# A nanobody against an Emiliania huxleyi cystatin domain

Target, a cystatin domain-containing protein from Emiliania huxleyi: MPGGLRSLDPADARLAEVVAEVYQTQALERATQASGRNGMLTSRPTVVEAASQVVAGTNYFVKLRLASGEYAHARIYDHFGSVTLTAVQVAKSEADPLKYF

Starting nanobody (VHH): QVQLVESGGGLVQAGGSLRLSCAASGFTISRFNTRWYRQAPGKEREWVAAIRSVGGSTYYADSVKGRFTISRDNAKNTVYLQMNSLKPEDTAVYYCNVIRNVGVGRTVDYWGQGTQVTVSA

A model of the two together, with the target as the first chain:
Amino acid sequence: MPGGLRSLDPADARLAEVVAEVYQTQALERATQASGRNGMLTSRPTVVEAASQVVAGTNYFVKLRLASGEYAHARIYDHFGSVTLTAVQVAKSEADPLKYF
Amino acid sequence: QVQLVESGGGLVQAGGSLRLSCAASGFTISRFNTRWYRQAPGKEREWVAAIRSVGGSTYYADSVKGRFTISRDNAKNTVYLQMNSLKPEDTAVYYCNVIRNVGVGRTVDYWGQGTQVTVSA
């Protein structure tokens, strides 16, 4: 398994750019729709909690409060200035712990 | 028709400068993260620099930091790589790549055909 997660400030500037990208490209919205959750992203989501793992780039693990009020966990890989939304877990609650996935 | 075309390569003496261009047609380059890669004969392709679509943050490989600068001109739909203080080890084919994530595990990316840079001692 990769190295352990480290807590990251949800307001981290680089994370903000990464989350903004997956929102603006509609990658996150398409992921929620593919899981049967429509209308979740009528506005930009809020990062509520975050962690990171440094590899050749950075894996971000984020707890997001969506515009719908539902929570999702997302894994986003930032490598050499490219951003890949690698996984999304929908139908989360605020209390669900952010874990590696 | 979607196309990326690199230009500006050539032969230059060590210590010299070149500016590479990556011109996009058929799509808006600022909506993608843009990266420069290079490949020397007999070596694996290596990442050189990137400019992010959101926020315009720039990133560089350690081997080129302080010497190379990536920039974007949205009006010309073009990304540039300014290469200063060139060394013989910078000799390679330079490739422009754009990438945009559009879903989980779903990306759209385009590559140019490359432009040769040769730095003589």

The site combines a helical stretch of the target, from R14 to A31, with the strands from D78 to V88, which turn at F80 and G81. The nanobody's CDR2 faces the charged residues R14, E17, E21 and D78, CDR1 and framework W47 meet the turn, and CDR3 lies between target T25 and L85. Numbering runs sequentially along each chain, without an antibody scheme.

All structures and binding outcomes here are predictions, with no measurements behind them. Each mutant is built on and compared with the incumbent, the best design so far.

## CDR3 along the target strand

N101D changes a binder asparagine that rests against target T84 and L85, hydrogen bonds to the L85 backbone, and reaches T25 through its own backbone. The swap is predicted to be deleterious. The mutant cannot be placed reliably on the target. Aspartate keeps the shape but trades a hydrogen-bond donor for a negative charge, probably a poor match for a partly nonpolar site.

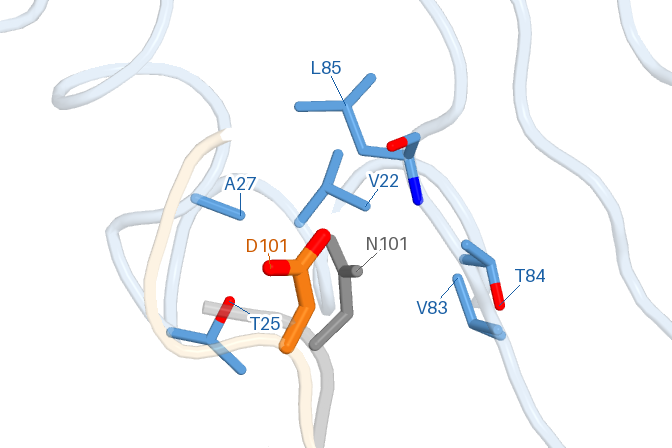
N101D overlaid on the incumbent's pose near target T25, T84 and L85, with the old side chain gray, the new one orange and target residues blue. These views use one predicted model apiece and draw its polar contacts as dashes; the text follows the consensus of the predictions, so the two can differ.

G105N adds a side chain where the binder's backbone pairs with that of target L85. Predicted affinity increases, and this mutant becomes the incumbent. The pairing survives, while N105 lies against target T86 and hydrogen bonds to its backbone, which likely fastens CDR3 further along the strand.

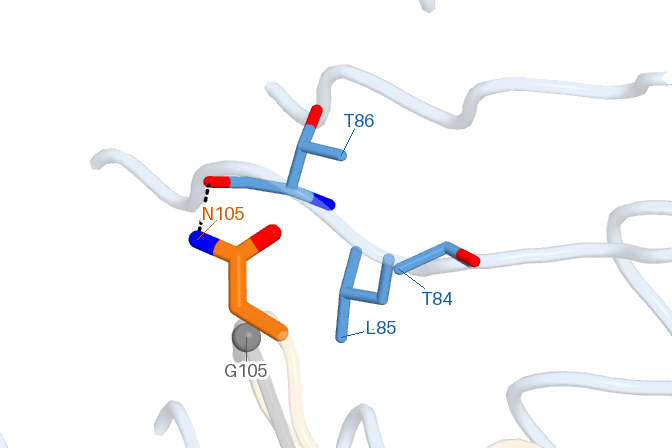
G105N beside target T84, L85 and T86.

## Around target E21 and the turn

N33A shortens a CDR1 residue that sits against target G81 and hydrogen bonds to both its backbone and E21. The mutant is predicted to bind far more weakly. No dependable pose emerges. A methyl group can make neither bond, so the link between the target's helix and turn is presumably lost.

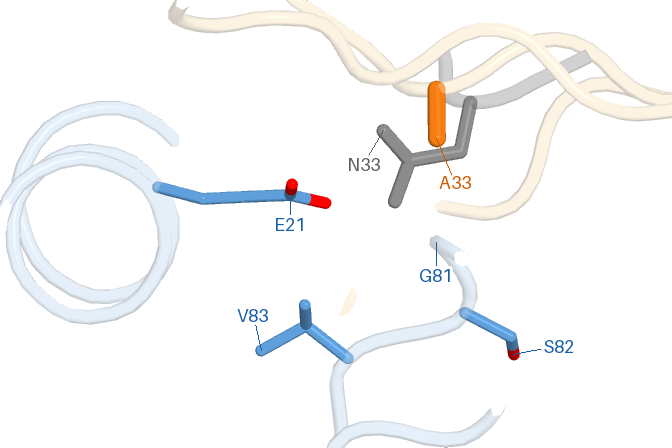
N33A with target E21, G81, S82 and V83.

The next mutant combines N33K, at that same link, with V54H, at a CDR2 valine touching target A20 and E21. It is expected to be a much weaker binder. Its placement is uncertain. Lysine might complement E21 in charge, but both replacements are larger and may not fit; their effects cannot be separated.

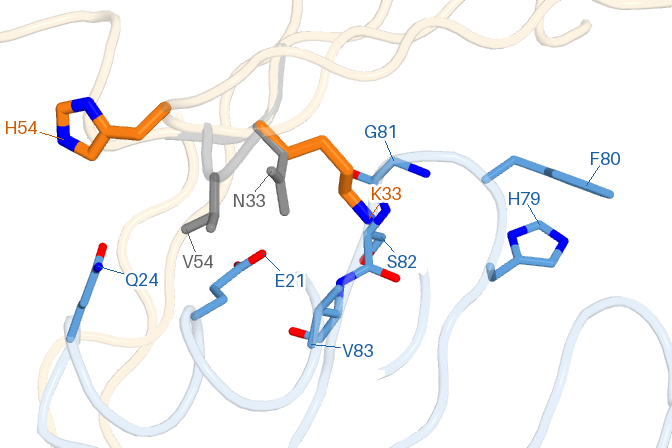
N33K and V54H overlaid on the incumbent's pose, with target E21, Q24 and H79 through V83.

I99Q replaces a CDR3 isoleucine that leans on target S82. This swap is predicted to be beneficial and is carried forward. Q99 keeps that contact and adds a hydrogen bond to the target's V83 backbone, which isoleucine's side chain cannot offer. Binder R35 and Y59 also gain hydrogen bonds, to target S82 and E17 respectively. An amide seems well suited to this polar stretch of strand.

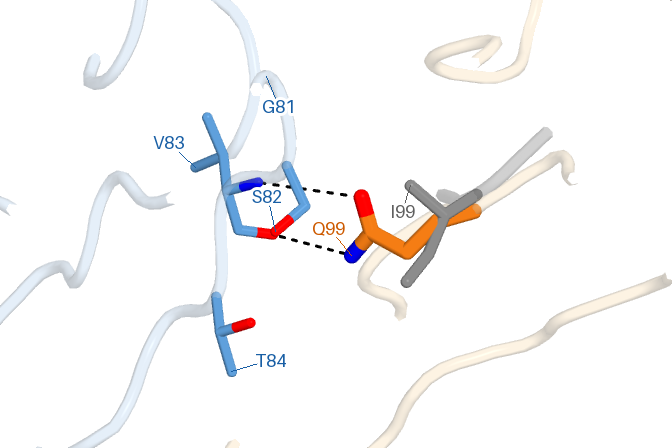
I99Q beside target G81 through T84.

S53R lengthens a CDR2 serine that only grazes target E21. The change is predicted to be neutral, so the incumbent stays. R53 lies along E21 and hydrogen bonds to target Q24, while binder R52 reaches target V83 and binder V54 reaches E17. The cost of ordering a long, flexible side chain may offset these additions.

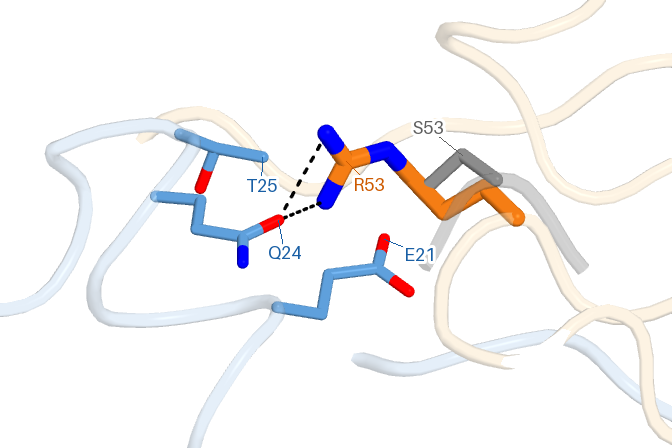
S53R near target E21, Q24 and T25.

V54N puts an amide in place of the binder valine resting on target A20 and E21. Predicted affinity decreases sharply. The complex has no trustworthy pose. Valine probably covers a small nonpolar patch formed by A20 and the carbon chain of E21, which a polar group would suit less well.

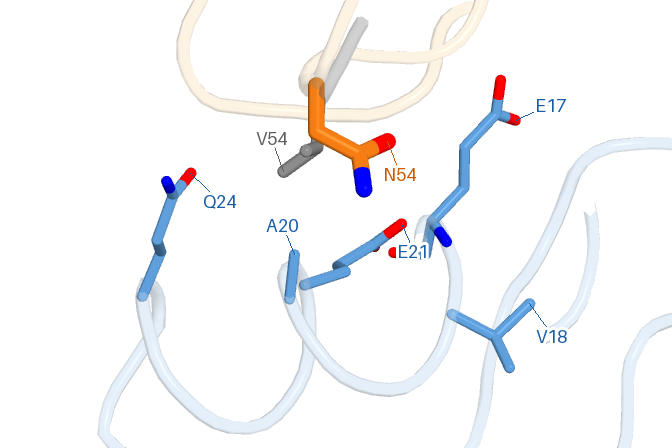
V54N overlaid on the incumbent's pose among target E17, A20, E21 and Q24.

## Between helix and strand, and the CDR2 edge

N101L and G103M arrive together. Binder N101 contacts target T25, T84 and L85, whereas G103 merely brushes A27 and L85. The pair is predicted to bind more tightly and becomes the incumbent. L101 gives up the asparagine's hydrogen bonds but nestles among target V22, A27, T84 and L85; M103 only skims A27, R30 and L85. Binder Y59 loses its bond to target E17, and binder V104 its contact with T86. Burying leucine in a largely nonpolar pocket is a plausible explanation, though neither swap is tested alone.

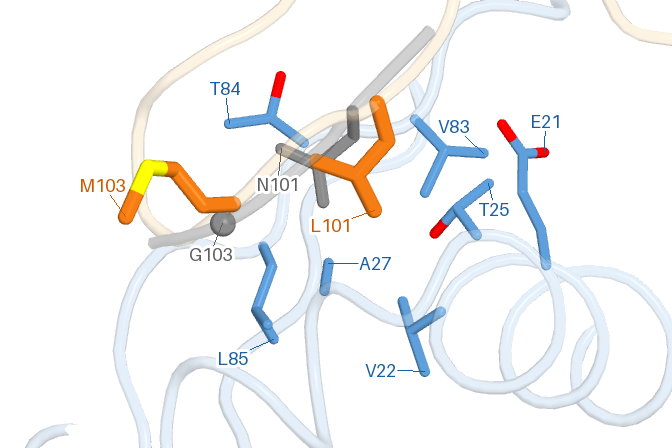
N101L and G103M, with target V22, T25, A27, T84 and L85.

G55T alters a CDR2 glycine at the fringe of target E17. Predicted affinity is essentially unchanged, and the swap is not kept. T55 now touches E17, binder V54 reaches target Q24, and binder Y59 regains its bond to E17. These contacts may be too exposed to add much.

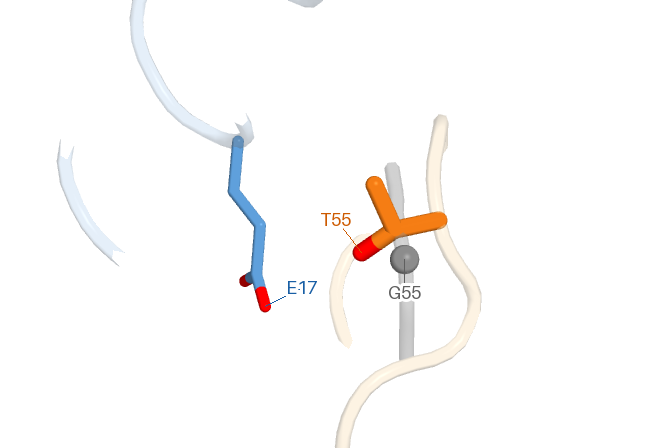
G55T next to target E17.

S53R and G55T are then combined, at binder positions that have only glancing contact with target E21 and E17. This mutant is predicted to bind much worse. R53 again meets E21 and bonds to Q24, T55 bonds to E17, and binder V104 reaches target A31. However, binder V54, R100 and L101 lose contact with target E21, T25 and L85 respectively. The new CDR2 contacts may come at the expense of the fit elsewhere.

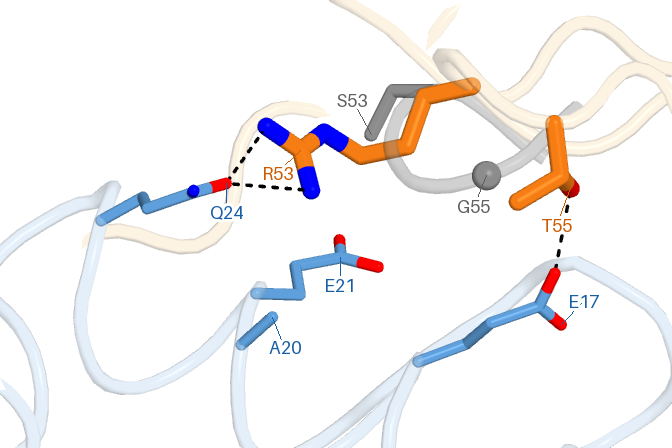
S53R and G55T with target E17, A20, E21 and Q24.

L101Q places a polar side chain where the binder's leucine meets target V22, A27, T84 and L85. The swap is predicted to be strongly deleterious. Q101 loses V22 but hydrogen bonds to the L85 backbone and, through its own backbone, to target R30. The wider interface shifts: binder R31 and F32 reach target Q24 and T25, and binder R52 gains a salt bridge to E21, while binder S57 loses its bond to E17 and Q99 leaves S82. New polar contacts apparently do not compensate for a poorer pocket fit.

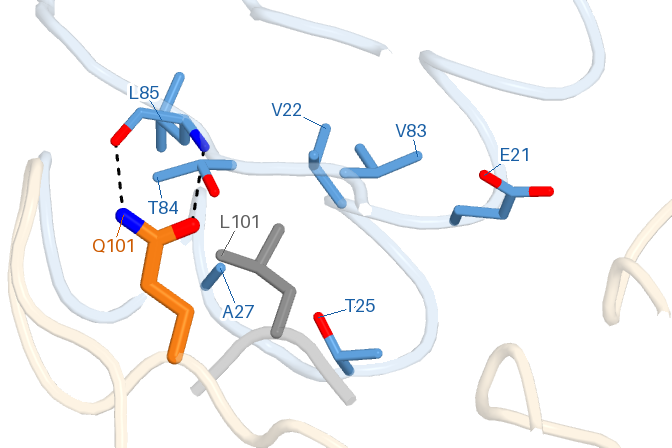
L101Q among target V22, T25, A27, T84 and L85.

S53R is tried alone again, now in the incumbent carrying L101 and M103, where the serine still just grazes target E21. This time a far weaker binder is expected. R53 finds no lasting partner, and binder R100 loses target T25. The contacts do not explain so large a drop, but a swap's effect evidently can depend on its background.

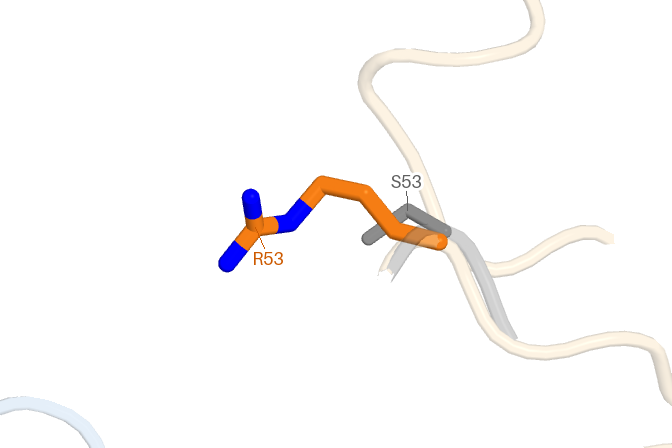
S53R with the old binder overlaid on the new pose, and no target residue near enough to draw.

L101Y brings an aromatic ring to the binder position enclosed by target V22, A27, T84 and L85. Predicted affinity decreases steeply. The mutant's position on the target is unresolved. The rigid ring and its hydroxyl are probably too large for a space that accommodates leucine.

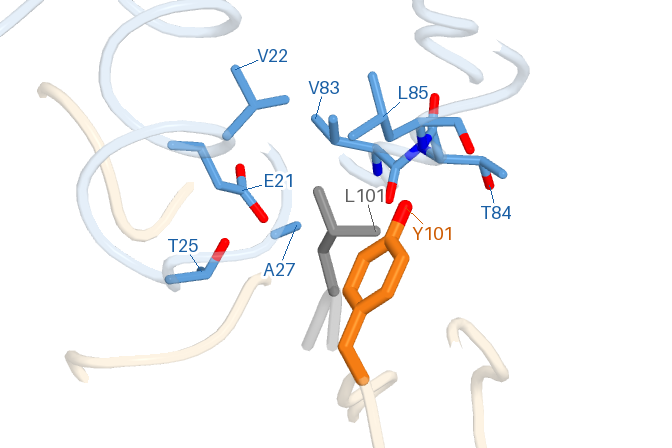
L101Y overlaid on the incumbent's pose near target V22, A27, T84 and L85.

## The turn, the pocket and target R14

N33Y replaces the binder asparagine that bridges target E21 and G81. The mutant is predicted to bind far worse. It yields no credible pose. With alanine also poorly tolerated, the position seems to need both asparagine's compact size and its hydrogen bonding.

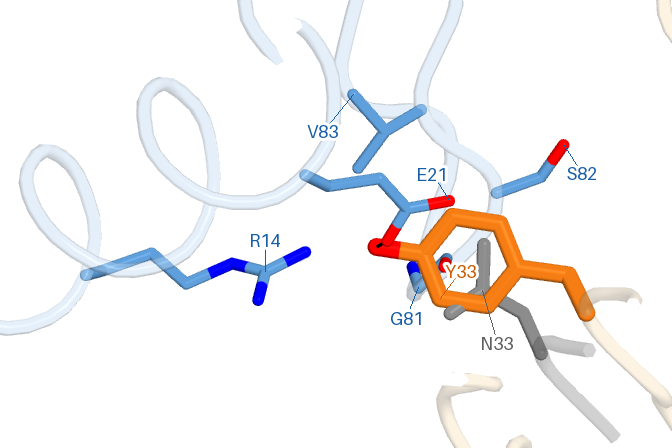
N33Y with target R14, E21, G81, S82 and V83.

L101R introduces a positive charge at the binder leucine touching target V22, A27, T84 and L85. Much weaker binding is predicted. No reliable arrangement is found. Arginine is long and costly to bury, and nearby target R30 may repel it.

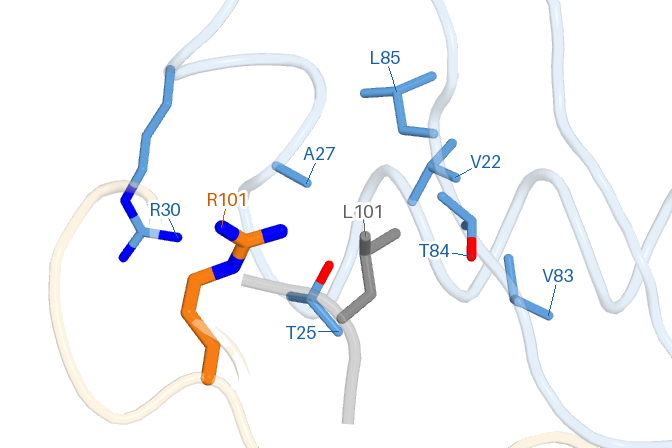
L101R overlaid on the incumbent's pose near target V22, A27, R30 and L85.

S53R is paired with Y59W. Binder S53 hardly reaches target E21, while Y59 lies against target R14 and hydrogen bonds to it. The combination is predicted to be severely deleterious. Its pose remains uncertain. Tryptophan lacks tyrosine's hydroxyl, but S53R alone already carries a large predicted penalty in this incumbent, so the effect of Y59W is unknown.

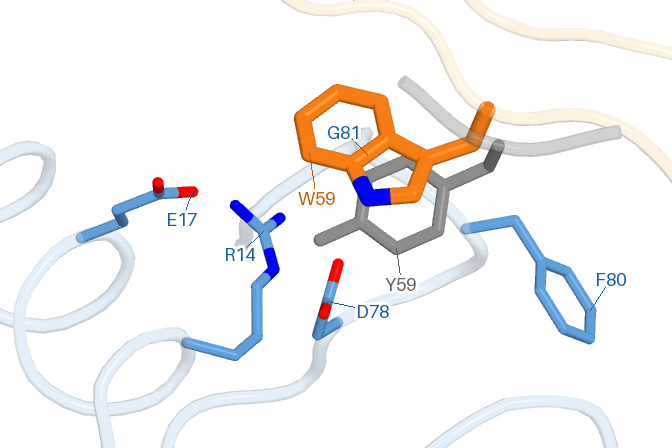
Y59W with target R14, E17, D78, F80 and G81.

## The best design and the target's preferences

Best design: QVQLVESGGGLVQAGGSLRLSCAASGFTISRFNTRWYRQAPGKEREWVAAIRSVGGSTYYADSVKGRFTISRDNAKNTVYLQMNSLKPEDTAVYYCNVQRLVMVNRTVDYWGQGTQVTVSA

It carries I99Q, N101L, G103M and G105N, all in CDR3. It is predicted to bind far better than the start, with moderate confidence in the modelled interface.

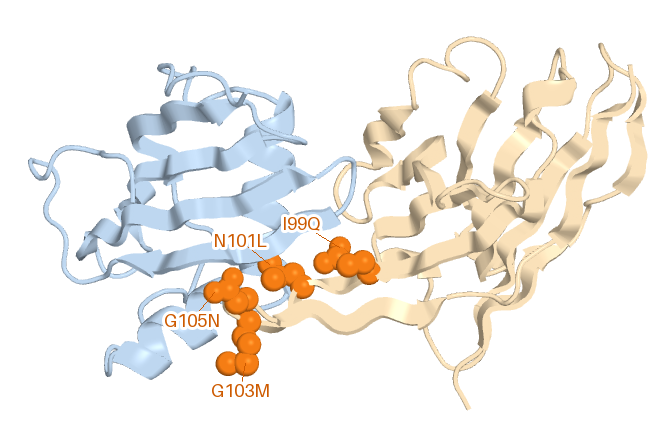
The whole final complex, target pale blue and binder pale orange, with side chains that differ from the start as orange spheres.

The predictions favor amides at binder positions 99 and 105, bonding to the target backbone at V83 and T86. They favor a medium-sized aliphatic residue at binder 101 for the pocket of target V22, A27, T84 and L85, with leucine modelled alongside M103. They also favor keeping binder N33 between target E21 and G81, and a small nonpolar V54 against the helix. Binder W47 on target F80, R52 with E17 and D78, S57 with E17, and Y59 on R14 complete the main contacts, although none is varied alone.

The predictions disfavor charge, aromatic bulk or glutamine at binder 101, shrinking or enlarging N33, and asparagine at 54. Arginine at 53 and threonine at 55 add no predicted affinity even when they add contacts, and the arginine can be very costly.